Engineer: The target is a bacterial quercetin 2,3-dioxygenase, an enzyme that breaks down the plant flavonol quercetin. Target sequence: MSKRYAKLGPGEGPNYDWENDHTFVKVSGQDTDGAYTLMEDNLKASFALGLHRHDTHAETFYFLEGAVDFYVDGDWHRCTPGTTMHVPPGVPHACRVADGAPARMLMIFQPSGFDGFLAELAKMTEADFADEAKMAELNARYDIVPMGPVPAHPEDRV
The binder is a 66-residue minibinder. Starting sequence: RERDEDEEERRRERRERLYRRFQRRIERLRESGDPGNEELIDFLEFMMELLAKRLAALRDDDDEER

Co-folded model of the target and the binder:
Amino acid sequence: MSKRYAKLGPGEGPNYDWENDHTFVKVSGQDTDGAYTLMEDNLKASFALGLHRHDTHAETFYFLEGAVDFYVDGDWHRCTPGTTMHVPPGVPHACRVADGAPARMLMIFQPSGFDGFLAELAKMTEADFADEAKMAELNARYDIVPMGPVPAHPEDRV
Amino acid sequence: RERDEDEEERRRERRERLYRRFQRRIERLRESGDPGNEELIDFLEFMMELLAKRLAALRDDDDEER
């Protein structure tokens, strides 16, 4: 790149079209010399990410379309367009789309690293996923501490 | 066309097999009743939800194909 800046339009940039979301790297860790990663996440109707925490990095979410139910530190929050959710290091969190409907959000990771995690995840085979030591090493490398599945939401009660 | 549908079905089948392997592993760990397994169970349950990101990988630039 010959310019001292970068512009990415809609649908541009490194991206991964997963089973339950489509992630785009809009500002990479390389672009920022490790200071942060900015991503856009297009959440499909089935999207959920289980309970986990990060011990050394923070995440900030800004919601653009639809609604996302976020579990943070024991509480469920409905995040609608214009909402910011900031998750400091050490704080357990999980999320899923609200009401089974698609959503869209921005994600900022400080310091960077999550774009590397996604790149590694995209290379994984079935055998890699079944290898507990490899997956534990991957999570540890990218500051991910698993804590279980998405917690029960009060609206899911029988 | 038909090959695309067959490949999608094969991906789905592989994912289902891996899900069942994780579930069976968790069941065995829970049946042991050892509280020392709690972190491993948490890890495996998180990994099952992460598996949904597994590989419906489409290429970033489809027009470079062939």
């Amino acid at each position: 790149m010959s310019k001292r800046y970068a512009k990415l339009g809609p649908g541009e940039g490194p991206n991964y079209d997963w089973e339950n979301d489509h992630t785009f790297v809009k500002v990479s860790g390389q672009d920022t010399d490790g200071a942060y990663t900015l991503m856009e996440d297009n959440l499909k109707a089935s999207f959920a990410l289980g309970l986990h925490r990060h011990d050394t990095h923070a995440e900030t979410f800004y919601f653009l379309e639809g609604a996302v139910d976020f579990y943070v530190d024991g509480d469920w929050h409905r995040c609608t367009p214009g909402t910011t959710m900031h998750v400091p290091p050490g704080v357990p969190h999980a999320c899923r789309v609200a009401d089974g409907a698609p959503a869209r959000m921005l994600m900022i990771f400080q310091p960077s690293g999550f774009d590397g995690f996604l790149a590694e995840l995209a290379k994984m085979t079935e055998a890699d996923f079944a290898d507990e030591a490899k997956m534990a090493e991957l999570n540890a490398r990218y500051d991910i501490v698993p804590m279980g599945p998405v917690p029960a939401h009060p609206e899911d009660r029988v | 066309r038909e090959r695309d549908e067959d490949e999608e079905e094969r991906r789905r089948e592989r994912r289902e097999r891996l899900y069942r392997r994780f579930q069976r592993r968790i069941e065995r760990l829970r049946e042991s009743g050892d509280p020392g397994n709690e972190e491993l169970i948490d890890f495996l349950e998180f990994m099952m939800e992460l598996l949904a990101k597994r590989l419906a990988a489409l290429r970033d630039d489809d027009d470079e194909e062939r």
How does it sit?

Analyst: Two binder helices lie against the target. These contacts and the effects of every mutation come from predicted structures scored at the interface, not from measurements, so real binding remains unknown. On helix 1, L18 and F22 meet the target helix around F129, while R15 and R25 form salt bridges with the target's E19 and E132. On helix 2, F46 reaches into a largely nonpolar pocket with L49, I144 and P146. Nearby, D42, E45 and E49 face the target's 146–150 stretch, and K53 pairs with its D21.

Engineer: The first candidate carries D42M and F43V, neighbors on helix 2. What happens?

Analyst: The pair is disfavored by the calculation, so the parent stays as it is. In the parent, D42 lies against the target's M147 and G148, and F43 against E132, M135 and A136. Neither replacement is placed with confidence. V43 is smaller than phenylalanine and has no ring, which may weaken its hold on M135 and A136, but the two mutations are not separated here.

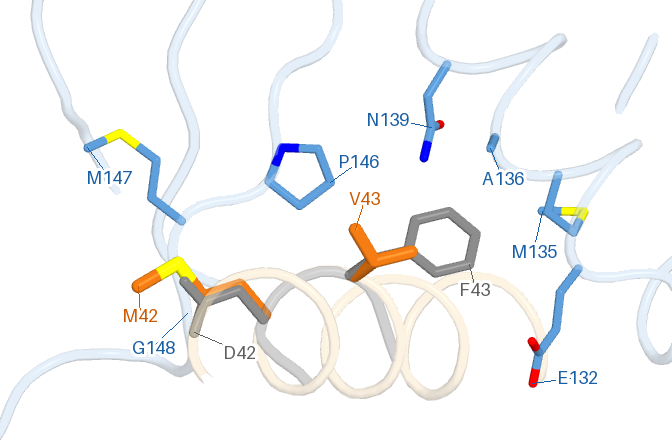
Close-up of D42M and F43V, with the old side chains in gray, the new ones in orange and the target's E132, M135, A136, N139, P146, M147 and G148 in blue. In every panel, a dashed line is a polar contact in that particular model; the text goes by what most predictions agree on, which may be fewer bonds.

Engineer: Next is F22H, on helix 1. How does the parent use that residue, and what does histidine do?

Analyst: By the model, F22H is less likely to bind. F22 rests on the target's F129, one aromatic ring near another. Histidine keeps a ring, but a smaller and more polar one, and the model cannot settle where it goes. The likely reason is that a nonpolar neighbor such as F129 suits phenylalanine better. F22 remains.

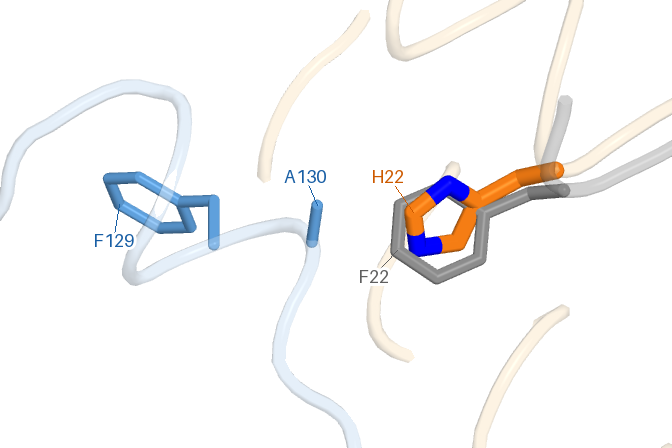
Close-up of F22H, with the target's F129 and A130.

Engineer: The following candidate combines E49K and A56S, both on helix 2. What becomes of their contacts?

Analyst: Together they are predicted to be harmful, and neither is kept. The side chain of E49 hydrogen-bonds to the target backbone at G50 and V150 and also touches P149; A56 sits against E19. Neither new residue has a reliable position. K49 reverses the charge at a site where the glutamate was hydrogen-bonded, which may contribute, though A56S could share the blame.

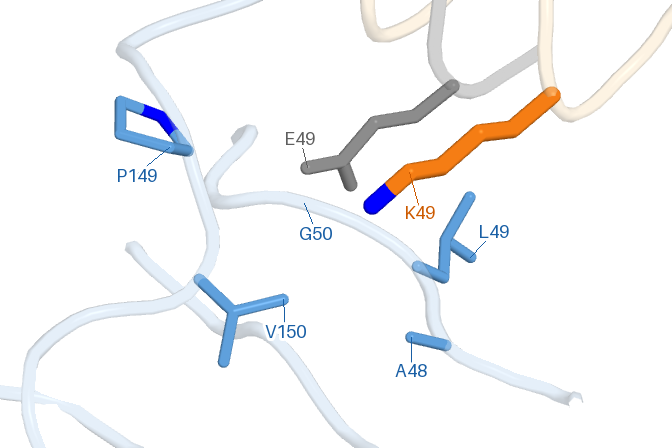
Close-up of E49K, with the target's A48, L49, G50, P149 and V150.

Engineer: Now position 49 becomes valine instead, alongside a longer acid at 42: D42E and E49V. How does this pair fare?

Analyst: It is strongly favored by the calculation, and both mutations enter the parent. V49 gives up the glutamate's hydrogen bonds but lies against A48, L49, G50 and P149 of the target. E42 keeps its negative charge and its contact with M147, and its backbone now hydrogen-bonds with that of G148. A small nonpolar side chain plausibly suits the patch around 49, but the gain belongs to the pair.

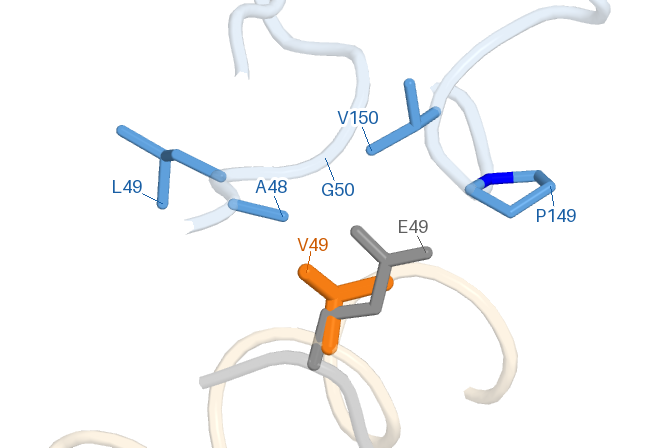
Close-up of E49V, with the target's A48, L49, G50, P149 and V150.

Engineer: With E42 and V49 in the parent, the next candidate is L55M, further along helix 2. Does methionine do the same job as leucine?

Analyst: No, it is predicted to be harmful, so L55 stays. In the parent, L55 nestles against the target's Y16, W18 and A122. M55 is also nonpolar, yet it loses all three and only grazes E19. The lost nonpolar contact probably accounts for at least part of the decline.

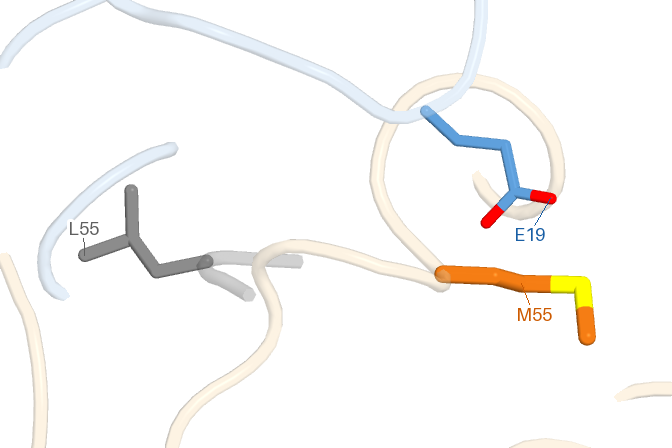
Close-up of L55M, with the old binder laid onto the new pose and the target's E19 shown.

Engineer: Another candidate changes 55 to proline and also touches helix 1: R15L and L55P. What do the contacts show?

Analyst: This pair is disfavored too, and the parent does not change. L15 still touches the target's E19 but cannot form the salt bridge that R15 makes. P55 keeps W18 and A122 but loses Y16. Elsewhere R14 gains a salt bridge with E126, which evidently does not compensate. Losing a charge pair with E19 is a reasonable suspect, but proline inside a helix is another.

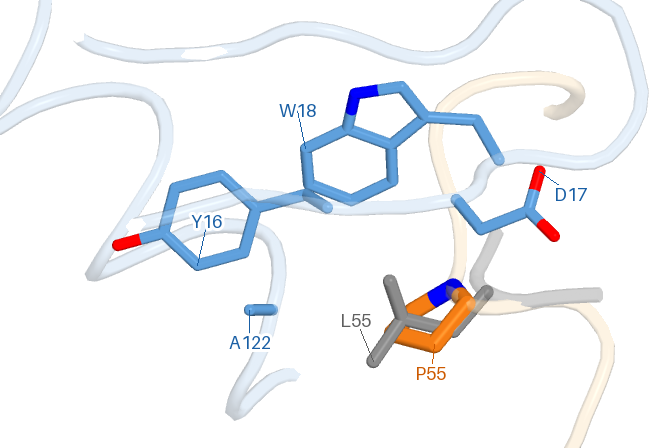
Close-up of L55P, with the target's Y16, D17, W18 and A122.

Engineer: What about proline at position 15 itself, as the single mutation R15P?

Analyst: R15P is far less likely to bind, by the model. The parent's R15 pairs its positive charge with the target's E19; proline has no charge to offer, and P15 is not placed dependably. Proline also tends to disrupt helices, so the harm may reach beyond this one contact. R15 is retained.

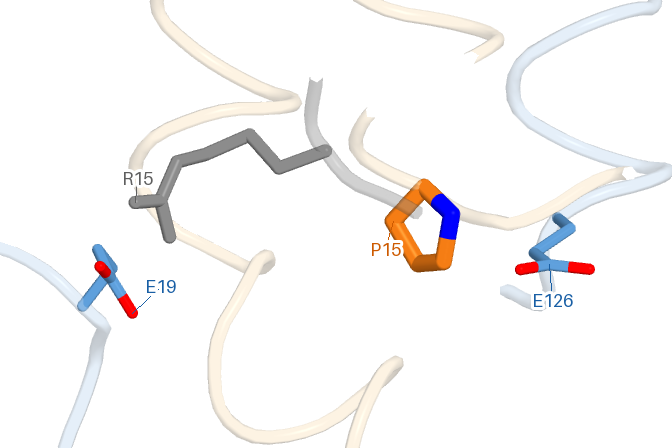
Close-up of R15P, with the target's E19 and E126.

Engineer: The next candidate puts an aromatic on each helix: R25Y and M47F. Does the target accept them?

Analyst: The calculation disfavors them heavily, and both are dropped. R25 forms a salt bridge with the target's E132, while M47 lies against F129 and M135. Neither aromatic replacement gets a trustworthy position. Tyrosine lacks the positive charge that answers E132, a likely cost, but this candidate cannot say how much M47F adds.

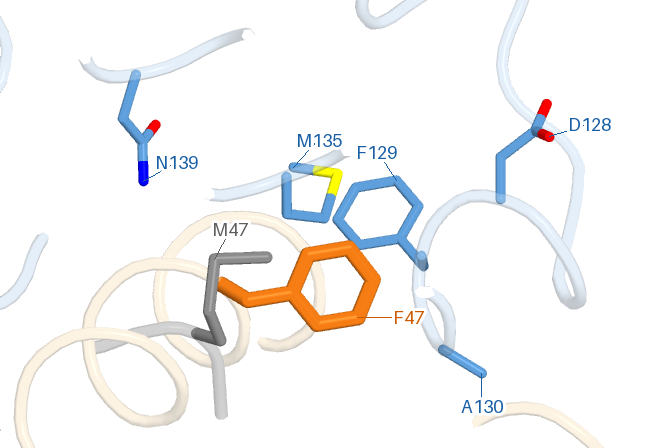
Close-up of M47F, with the variant laid onto the earlier design's pose and the target's D128, F129, A130, M135 and N139.

Engineer: L50Y is alone in the following candidate, in the middle of helix 2. What does it do?

Analyst: It is predicted to be very harmful. L50 rests on the target's F129, and the model finds no secure place for Y50. Tyrosine is larger and carries a polar hydroxyl, so it may simply not suit a site that leucine fills. The parent keeps L50.

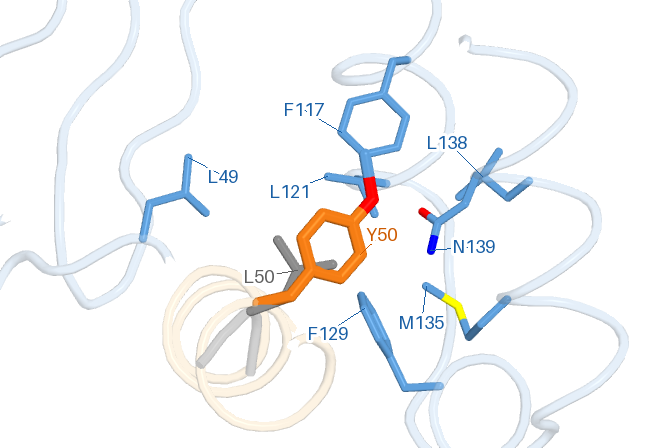
Close-up of L50Y, with the target's L49, F117, L121, F129, M135, L138 and N139.

Engineer: Back at position 49, V49I makes the nonpolar side chain slightly larger. Does the extra bulk matter?

Analyst: V49I is disfavored by the calculation, so valine stays. I49 still covers L49, G50 and P149 on the target but no longer meets A48, while K53 picks up contact with N20. The change is small and the contacts explain it only partly; perhaps the site has little room beyond valine.

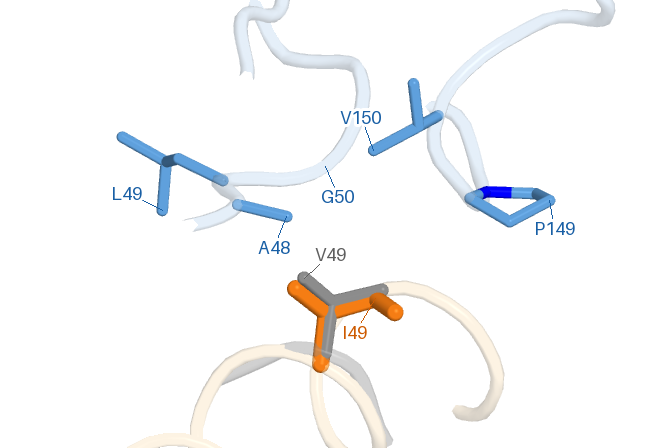
Close-up of V49I, with the target's A48, L49, G50, P149 and V150.

Engineer: A52E adds a negative charge on helix 2. What is there to gain or lose?

Analyst: Very little either way: the mutation is predicted to be harmless, with no real advantage, and is not adopted. A52 touches the target's N20 and shares a backbone hydrogen bond with E19. E52 loses that bond and only brushes N20, while A56 gains contact with W18. Those shifts may offset each other.

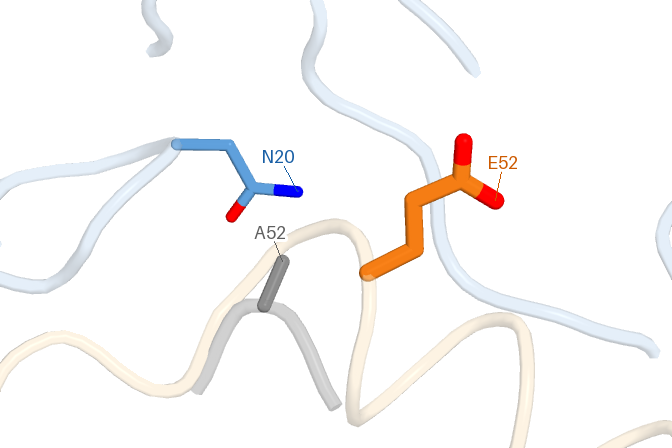
Close-up of A52E, with the target's N20.

Engineer: Position 25 returns with a gentler swap, R25K. Is a positive charge enough?

Analyst: Apparently not, since R25K is predicted to be severely harmful. R25 forms a salt bridge with the target's E132, yet K25 has no confident placement despite its matching charge. Arginine's larger charged group may suit this site better, but the contacts do not prove it. R25 stays.

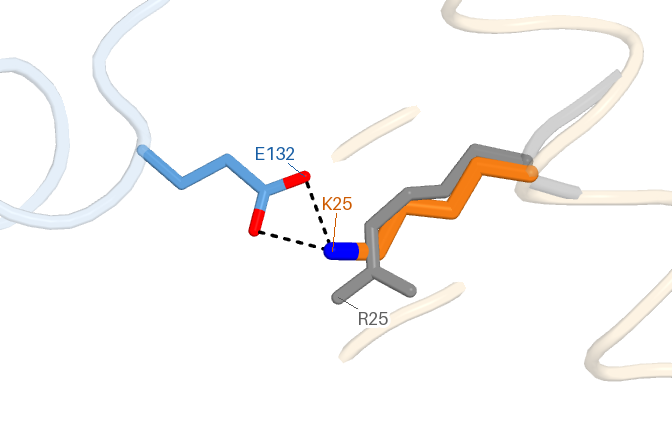
Close-up of R25K, with the target's E132.

Engineer: And two tyrosines on helix 1, R17Y with R25Y?

Analyst: By the model, this candidate is much less likely to bind, and the parent stands. R17 only skims the target's E126, whereas R25 holds its salt bridge with E132. Neither tyrosine is positioned convincingly. Losing the charge at 25 is again a plausible cause, though R17Y is never tested apart from it.

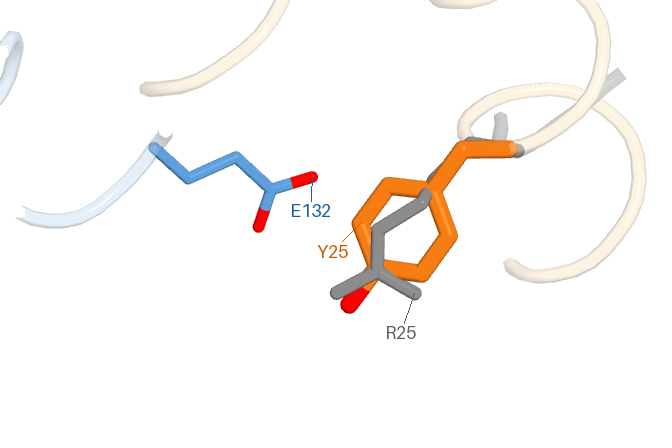
Close-up of R25Y, with the variant laid onto the earlier design's pose and the target's E132.

Engineer: R54M replaces a charged residue on helix 2 with a nonpolar one. How does that play out?

Analyst: It is favored by the calculation, and M54 joins the parent. R54 lies against the target's E126 and F129, with a backbone hydrogen bond to E19. M54 gives up that bond and E126 but covers W18, L121 and F129. Nearby, L55 now meets E19, A57 meets W18 and L58 meets M124. A flexible nonpolar side chain probably suits this mostly nonpolar surface better than a charged one.

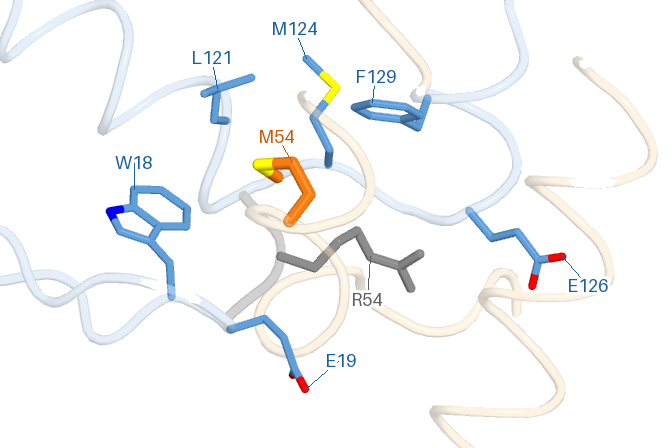
Close-up of R54M, with the target's W18, E19, L121, M124, E126 and F129.

Engineer: With M54 in place, the next candidate has E45Q and A56K, both on helix 2. What changes?

Analyst: The pair is predicted to be helpful, and both mutations are carried forward. Q45 drops a negative charge but keeps the same contacts with the target's G148 and P149. The larger change is at 56: alanine touches only E19, whereas K56 reaches D17, W18 and E19 and forms a salt bridge with D17. It also sits near the like-charged K44. The new charge pair may drive the gain, but E45Q is not ruled out.

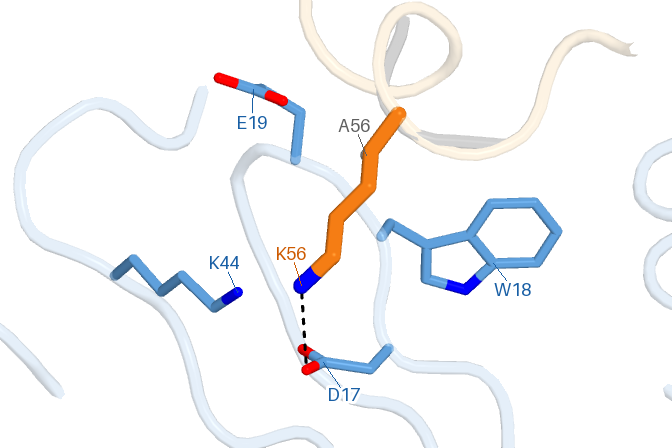
Close-up of A56K, with the target's D17, W18, E19 and K44.

Engineer: Then come two modest swaps, R21K on helix 1 and A52G on helix 2. Do they register?

Analyst: Hardly; the calculation rates the candidate about level with the parent, which is left alone. K21 keeps the arginine's contact with the target's A130, and G52, like A52, barely meets E19 and N20. R59 loses its contact with M124. The near-tie fits how little changes at either mutated site.

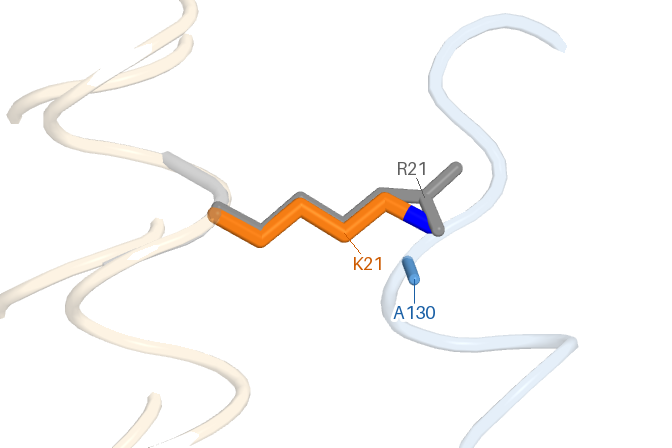
Close-up of R21K, with the target's A130.

Engineer: R21K appears again, now beside F22H. What does that combination do?

Analyst: It is strongly disfavored, so neither mutation is kept. K21 and H22 both lack a steady contact with the target, where R21 meets A130 and F22 meets F129. R15 regains its salt bridge with E19, but F43, L44 and M47 each lose a contact. F22H is also harmful alone in the earlier parent, so losing the nonpolar ring is a likely contributor, with R21K's share unresolved.

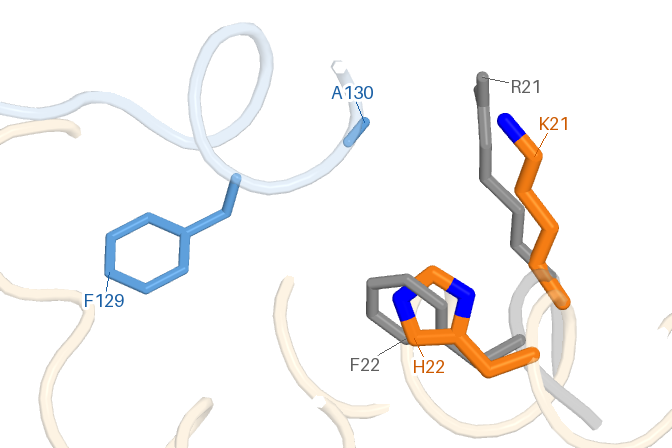
Close-up of F22H and R21K, with the target's F129 and A130.

Engineer: Which design is best overall, then?

Analyst: The parent carrying D42E, E45Q, E49V, R54M and A56K, which the model rates as far more likely to bind than the starting design.
Final sequence: RERDEDEEERRRERRERLYRRFQRRIERLRESGDPGNEELIEFLQFMMVLLAKMLKALRDDDDEER

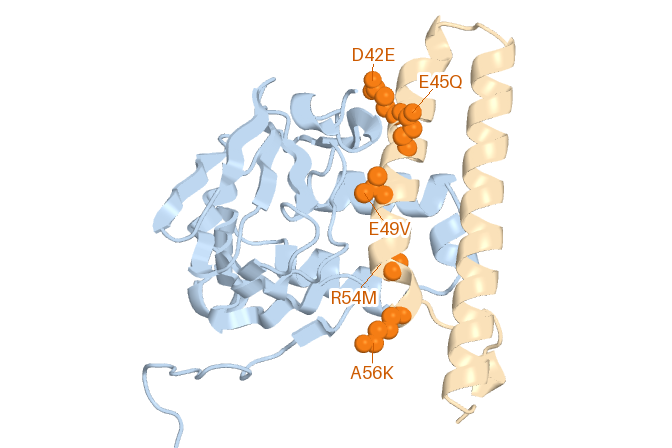
The whole final complex, with the target in pale blue, the binder in pale orange and the side chains that differ from the start as orange spheres.

Engineer: What does this target want from a binder?

Analyst: The predictions favor a nonpolar core flanked by well-matched charges. Around the target's F129, they favor phenylalanine at 22, leucine at 50 and methionine at 54; histidine at 22 and tyrosine at 50 are best avoided. F43 and M47 also line this surface, but their replacements are tested only in pairs, so advice to keep them is tentative.

Beside the target's L49 and P149, valine at 49 looks best. Isoleucine does less well, and lysine fails in a pair. Leucine at 55 is preferred over methionine, and probably over proline.

For charge, keep arginine at 25 opposite E132, since even lysine is disfavored, and arginine at 15 near E19, where proline is especially costly. Lysine at 56 can reach D17, and glutamate at 42 can sit by M147 and G148, though both arrive with partner mutations. Position 52 is forgiving: glutamate makes little difference, and glycine appears neutral alongside R21K.